The target is a DUF4440 domain-containing protein from Actinomycetes.

Target sequence: MVKNQLPDAPTEAVEQIEALFEEIYAAWADNDADAFVASYRDDATVVMPGVYHRNKEEIRASMAAGFRGPLKGSRAVDEPMGIRVLGNGTAIVASKAGILMAGESELPAGREVIATWVLVREDGNWFVASYANAPAH

Starting minibinder sequence: SLAETARRAVKNTENRMEFTMFQLKAAIEMLNVYKGERLKRGGEMTEEARRLIEDWEGQIIAAILKYIELFILYLKLKILHETLEAIEAQ

Structure prediction before any mutation:
């Protein structure tokens, strides 16, 4: 039986995607909503239980409100479980993640999520097209 | 054992309640922060602002209803767990 092979994830693409995540989560740790969405497409979406943000500005406004309120001083933890780089300039990342509030050193099980990121490559750079998560438990 | 299965269900329901309460409190605070900022700027009710406010209001209502559902389930599971422990201890 001939194996149907998915394209191997190019090392460069995986490294670029990992760098993108570092940038996004550094912006979170700085509580900087503009920097957080800098690599999001204008038409990016976010879907979570009870949440549907329809574009970059809605995502930015939500993060900005979060950083001035319940997410103040927070940081995110994100552990990619897999990165799939597709041959058409799309990547899909599955991760386990959560939010550490100010002063926390461990992520409570009640706030752990599993997430999917959809990334697209445009002009040699990767951008977030969509993000979705759900409770891990 | 059935009692152990019930215990795990109680714990899972507690975790779901914690997540839901976090979502509720976050949505309330985000809505208040966002509305406060718009009042400071004298902002018009744009379509985008209306959608965000409606989304957060919807999240608050959904979270309240979900929390009530989970709390009722939690009480049922606590009773079930205690009953099964008493039966299995005999």
């Amino acid at each position: 039986m001939v194996k149907n092979q998915l394209p191997d994830a190019p090392t460069e693409a995986v490294e670029q995607i990992e760098a993108l995540f570092e940038e996004i989560y550094a912006a979170w740790a700085d509580n900087d909503a503009d920097a957080f969405v800098a690599s999001y497409r204008d038409d990016a979406t976010v879907v979570m239980p009870g949440v549907y943000h329809r574009n970059k500005e809605e995502i930015r406004a939500s993060m900005a409100a979060g950083f001035r309120g319940p997410l103040k001083g927070s940081r995110a933890v994100d552990e990619p479980m897999g990165i799939r780089v597709l041959g058409n300039g799309t990547a899909i990342v599955a991760s386990k993640a959560g939010i550490l509030m100010a002063g926390e050193s461990e992520l409570p099980a009640g706030r752990e999520v599993i997430a999917t990121w959809v990334l697209v490559r445009e002009d040699g750079n990767w951008f977030v097209a969509s993000y979705a998560n759900a409770p891990a438990h | 054992s059935l009692a152990e299965t019930a215990r795990r269900a109680v714990k899972n329901t507690e975790n779901r309640m914690e997540f839901t309460m976090f979502q509720l409190k976050a949505a309330i605070e985000m809505l208040n922060v966002y509305k406060g900022e718009r009042l400071k700027r004298g902002g018009e009710m744009t379509e985008e602002a209306r959608r965000l406010i409606e989304d957060w209001e919807g999240q608050i209502i959904a979270a309240i209803l979900k929390y009530i559902e989970l709390f009722i389930l939690y009480l049922k599971l606590k009773i079930l767990h205690e009953t099964l422990e008493a039966i299995e201890a005999q």

All structures and binding outcomes here are computed predictions, untested by experiment.

The binder's Val33, in helix 1, rests against the target's Ala65 and Arg68. Is it true that Val33Met is predicted to bind more poorly than the starting design?

Result: Yes, predicted binding is weaker, and the starting sequence remains the working design. The variant has no reliable modeled position on the target, so a poor fit for the longer side chain is only a guess.

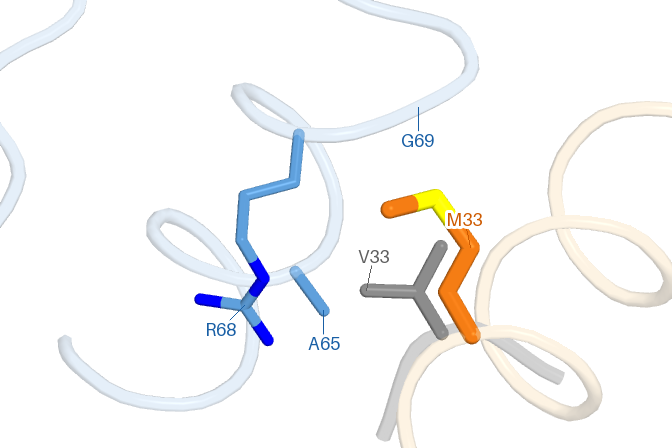
Val33Met, with the old side chain in gray, the new one in orange, and target residues Ala65, Arg68 and Gly69 in blue. Only one of the repeated predictions is pictured each time, with dashes for its possible hydrogen bonds; only those that persist from model to model count as bonds in the text.

Phe19, also in binder helix 1, lies against the target's Gly110, Arg111, Val113 and Pro135. In what direction, if any, would Phe19Tyr move binding?

Result: Predicted binding stays about level, and Phe19 is kept. Tyrosine touches the target's Pro49 and Pro135 but gives up the other contacts. Keeping an aromatic ring may be enough here.

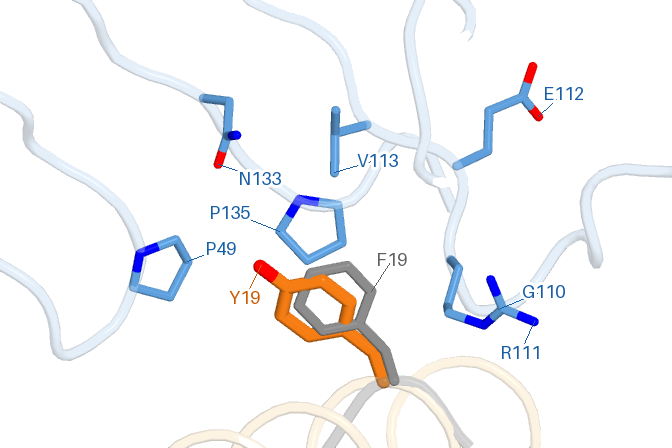
Phe19Tyr among target residues including Pro49, Gly110, Val113 and Pro135.

In binder helix 1, Glu29 touches the target's Gly69 and Pro70. In helix 2, Asp55 forms a salt bridge with the target's Arg54, close to the like charge of its Glu58. Would switching to Glu29His/Asp55Phe improve the binder?

Result: No, it is a predicted setback, and the pair is dropped. The modeled complex is too uncertain to reveal new contacts, and neither substitution can be blamed alone.

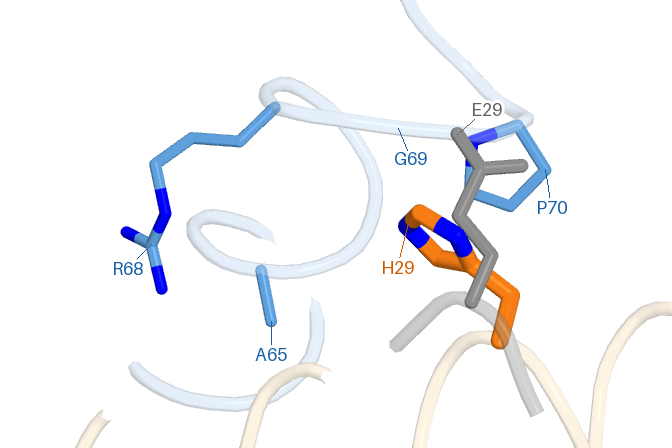
Glu29His near the target's Ala65, Arg68, Gly69 and Pro70.

Asp55Trp/Gln59Trp replaces that same aspartate along with Gln59, a helix 2 neighbor that contacts the target's Gly50 and Val51. Where does this design land relative to the working design?

Result: Below it in predicted binding, so neither substitution stays. Two bulky tryptophans may be hard to accommodate, but there is no dependable bound structure to confirm it.

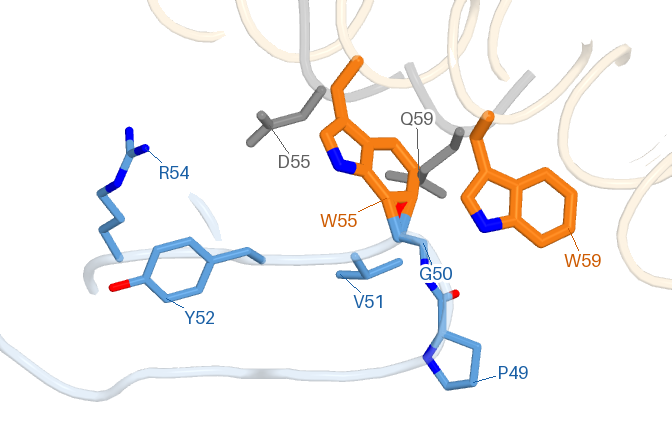
Asp55Trp/Gln59Trp beside target residues including Gly50, Val51 and Arg54.

The binder's small Ala26, in helix 1, touches Pro70 in a target loop. Does Ala26Tyr weaken predicted binding?

Result: No, predicted binding is far stronger, and this becomes the working design. Tyr26 reaches both Pro70 and Leu71 of the target, probably covering nonpolar surface that a methyl group leaves exposed. Elsewhere, binder Phe19 gains a backbone-to-backbone hydrogen bond with target Gly110, and binder Tyr34 meets target Ala65. The binder's Glu29, Met30 and Arg51 lose their packing against the target's Gly69, Ser62 and Arg54, respectively.

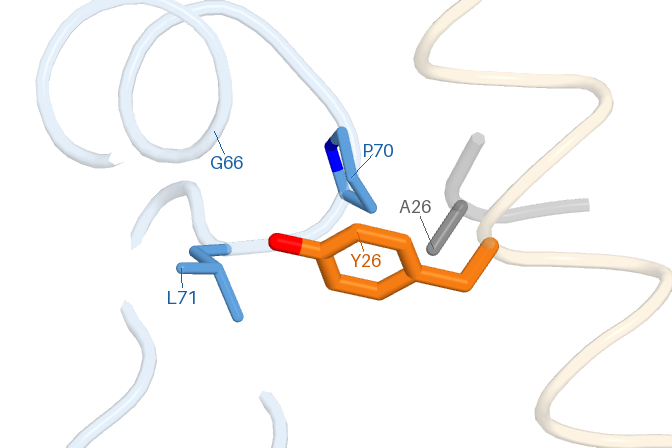
Ala26Tyr with the target's Gly66, Pro70 and Leu71.

Tyr34 in binder helix 1 now leans on the target's Ala65. Which way, if any, would Tyr34His shift binding?

Result: Predicted binding holds roughly steady, and Tyr34 stays. Histidine only grazes Ala65, which suggests that close packing here contributes little.

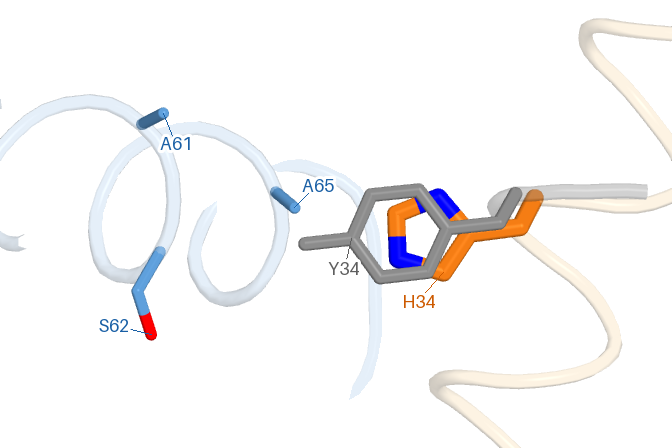
Tyr34His beside the target's Ala61, Ser62 and Ala65.

The binder's Phe19 now has its backbone hydrogen bond on top of its contacts with the target's Gly110, Arg111, Val113 and Pro135. Would Phe19Tyr be an improvement in this setting?

Result: No, it is predicted to be a lateral move and is not adopted. Tyrosine retains only the Pro135 contact, and the contacts do not explain why the losses cost so little.

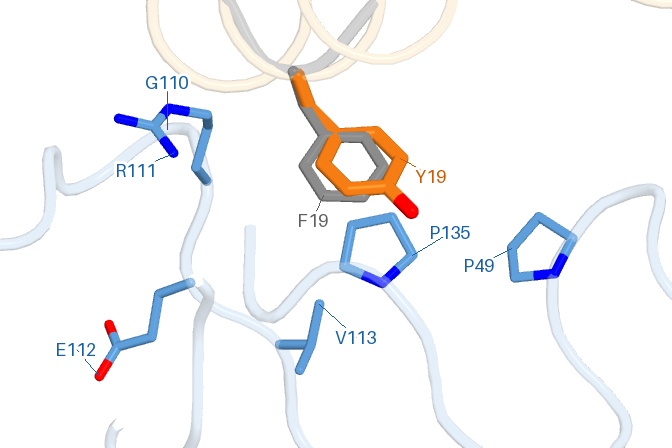
Phe19Tyr with target residues including Gly110, Arg111, Val113 and Pro135.

Phe19Lys puts a flexible, positively charged chain in place of that same binder ring, next to the target's Val113 and Pro135. Where does it stand against the working design?

Result: Far below it in predicted binding, so Phe19 remains. Lysine touches only the target's Gly110, and the binder shifts. Its Asn15 and Glu18 lose their hold around Gly110, while its Glu48 and Arg51 gain contacts with the target's Glu58. A positive charge probably suits this partly nonpolar patch poorly, especially beside the target's Arg111.

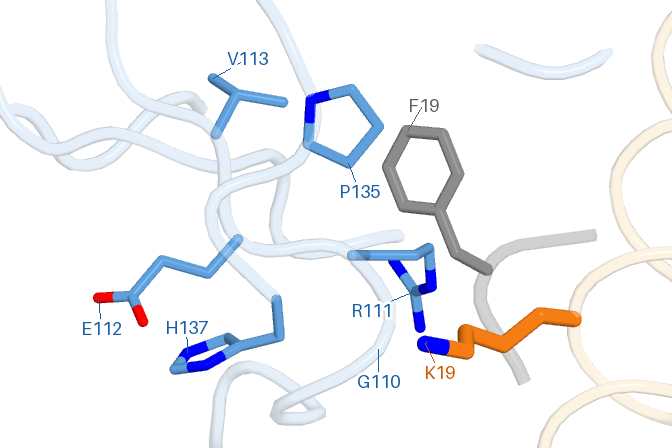
Phe19Lys near target residues including Gly110, Arg111, Val113 and Pro135.

Phe19Arg/Tyr34Ile replaces two binder rings, the first at the target's Val113 and Pro135 patch and the second at its Ala65. Is this design expected to bind more poorly?

Result: Yes, predicted binding is far weaker, and both substitutions are discarded. Arg19 touches Pro135 and hydrogen bonds to the target backbone at Gly110 and His137, while Ile34 keeps the Ala65 contact. The binder shifts again, losing its Asn15 and Glu18 contacts. The resemblance to lysine points toward the charge at position 19, though this pair cannot isolate it.

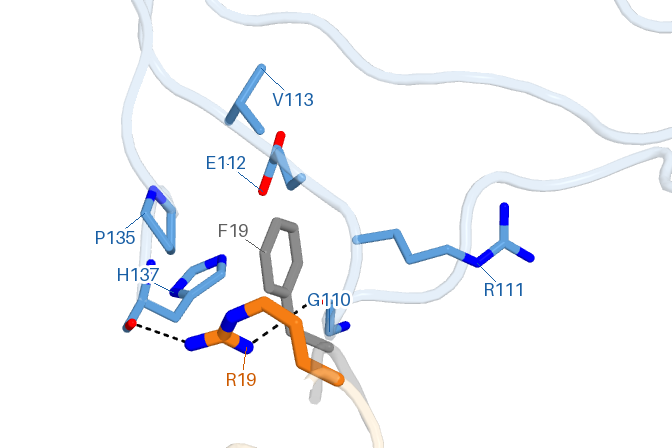
Phe19Arg near target residues including Gly110, Pro135 and His137.

In binder helix 1, Gln23 just brushes the target's Pro49, while Met30 lies across its Ala65, Gly66 and Pro70. In what direction, if any, would Gln23Leu/Met30Leu take binding?

Result: Sharply downward in the prediction, so the working design stands. Leu23 makes no lasting contact, Leu30 keeps Ala65 and Pro70 but misses Gly66, and binder Gln59 loses a hydrogen bond to the backbone of target Gly50. Branched leucine may fit less well than flexible methionine, but either substitution could be responsible.

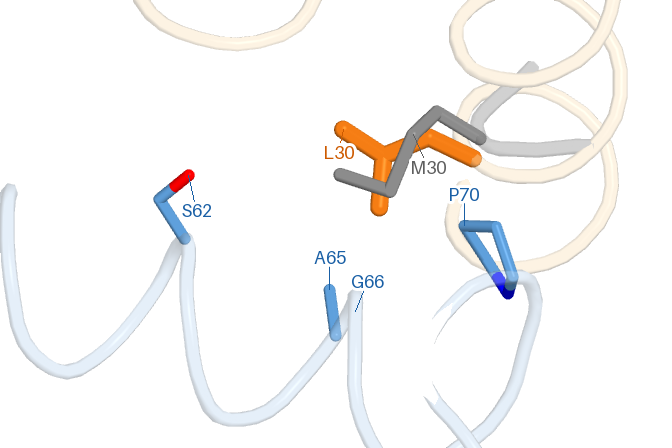
Met30Leu with the target's Ser62, Ala65, Gly66 and Pro70.

The binder's Glu29 still sits against the target's Pro70. Would trading the working design for Glu29Gly improve it?

Result: Yes, it is a predicted improvement, and Gly29 is carried forward. Glycine hardly reaches Pro70 and usually destabilizes helices, so neither contacts nor helix preference explains the gain. Removing a charged side chain from beside a nonpolar loop may help.

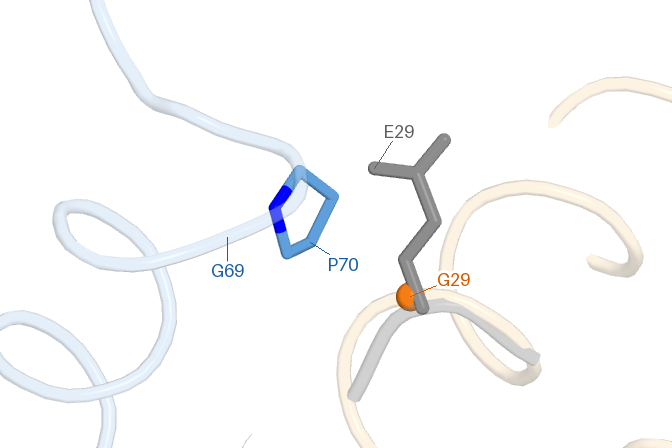
Glu29Gly beside the target's Gly69 and Pro70.

The binder's Tyr34 contacts the target's Ala65, whereas its Glu48, in helix 2, has no consistent target partner. Where does Tyr34Ile/Glu48Lys land?

Result: Below the working design in predicted binding, and it is set aside. Neither new residue keeps in touch with the target. Since histidine at position 34 loosens the Ala65 contact at little cost, that loss alone is an unconvincing explanation, and the charge reversal may also matter.

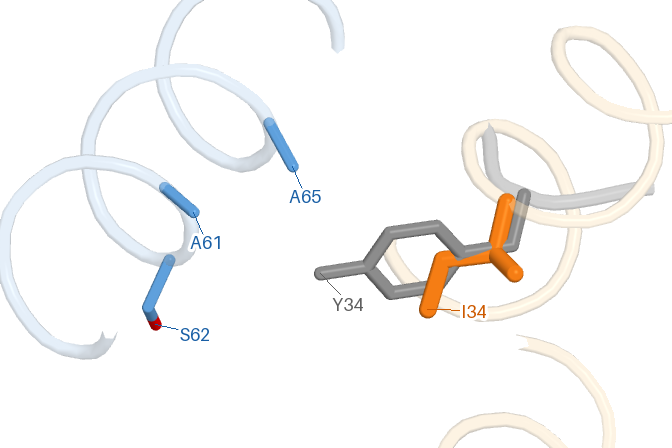
Tyr34Ile near the target's Ala61, Ser62 and Ala65.

Asn15, in binder helix 1, meets the target's Gly110 and His137, while Asp55 in helix 2 no longer has a stable target contact. Is Asn15Leu/Asp55His predicted to bind less well than the working design?

Result: No, it is predicted to bind more strongly, and both substitutions join the working design. Leu15 keeps the old contacts and adds the target's Ala109. His55 hydrogen bonds to the backbone of target Gly50, while binder Gln59 loses its own bond there. Extra nonpolar packing, the replacement hydrogen bond or both could account for the gain.

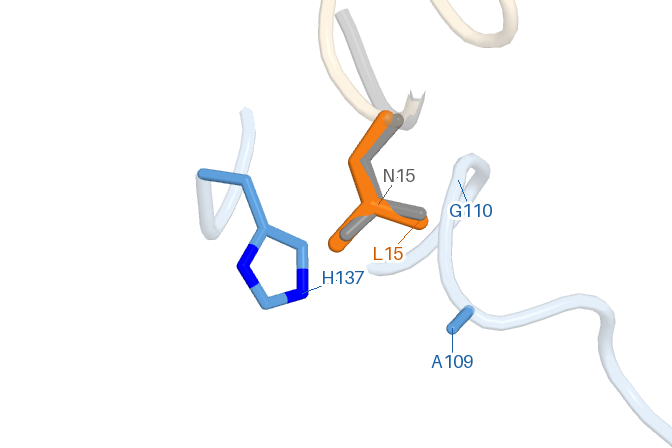
Asn15Leu with the target's Ala109, Gly110 and His137.

The binder's Leu15 now nestles against the target's Ala109, Gly110 and His137. How, if at all, would Leu15Phe move binding?

Result: Predicted binding is essentially unchanged, and Leu15 stays. Phenylalanine touches the same residues, so its larger ring appears to add nothing useful.

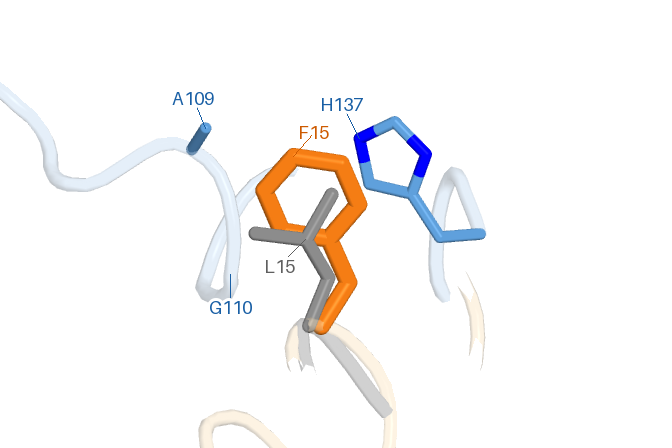
Leu15Phe beside the target's Ala109, Gly110 and His137.

The binder's Met30 spans the target's Ala65 and Pro70. Would Met30Asn make a better design?

Result: No, the prediction is a step back, and Met30 is retained. Asparagine only skims the target's Ala65, Gly66 and Pro70, and is probably too short and polar to cover this surface.

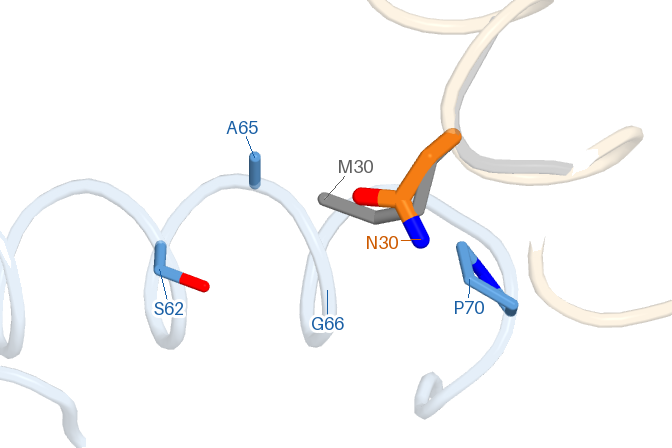
Met30Asn near the target's Ser62, Ala65, Gly66 and Pro70.

The binder's Phe19 still hydrogen bonds to target Gly110 and covers the patch around Val113 and Pro135, while Ala63 in binder helix 2 makes no regular target contact. Where does Phe19Tyr/Ala63Leu rank against the working design?

Result: On par in predicted binding, so neither substitution is kept. Tyr19 touches only Pro135, and Leu63 finds no steady partner. This again suggests that position 19 tolerates either aromatic ring.

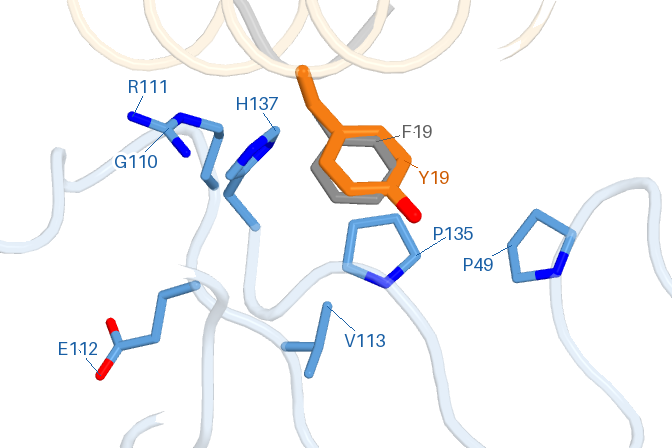
Phe19Tyr among target residues including Gly110, Val113, Pro135 and His137.

The best design overall is Asn15Leu/Ala26Tyr/Glu29Gly/Asp55His. It is predicted to bind far better than the start, and its interface is modeled with confidence.

Final sequence: SLAETARRAVKNTELRMEFTMFQLKYAIGMLNVYKGERLKRGGEMTEEARRLIEHWEGQIIAAILKYIELFILYLKLKILHETLEAIEAQ

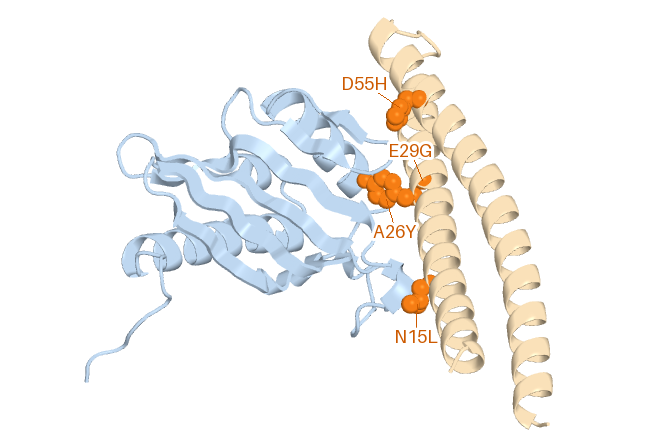
The final complex, with the target in pale blue, the binder in pale orange and the side chains that differ from the start as orange spheres.

The predictions favor a binder whose first helix presents aromatic and nonpolar side chains to two target patches. At the patch formed by the target's Ala65, Pro70 and Leu71, tyrosine at binder position 26 gives the largest gain. Methionine is preferred to asparagine at 30, valine to methionine at 33, and glycine to glutamate at 29, while 34 accepts tyrosine or histidine. At the patch around the target's Gly110, Val113 and Pro135, the predictions favor phenylalanine or tyrosine at binder position 19, with leucine and phenylalanine about equal at 15.

The binder's Phe22, against the target's Met101 and Arg111, and its Glu37, in a salt bridge with target Arg68, also belong to the modeled interface, though neither is varied here. Binder helix 2 reaches target Gly50 through Gln59 and a hydrogen-bonding His55, whose benefit is seen only together with Leu15.

The predictions argue against a positive charge at binder position 19, a short polar side chain at 30 and methionine at 33. They also disfavor Glu29His/Asp55Phe, Asp55Trp/Gln59Trp, Tyr34Ile/Glu48Lys and especially Gln23Leu/Met30Leu, although the cost of each pair cannot be assigned to either member.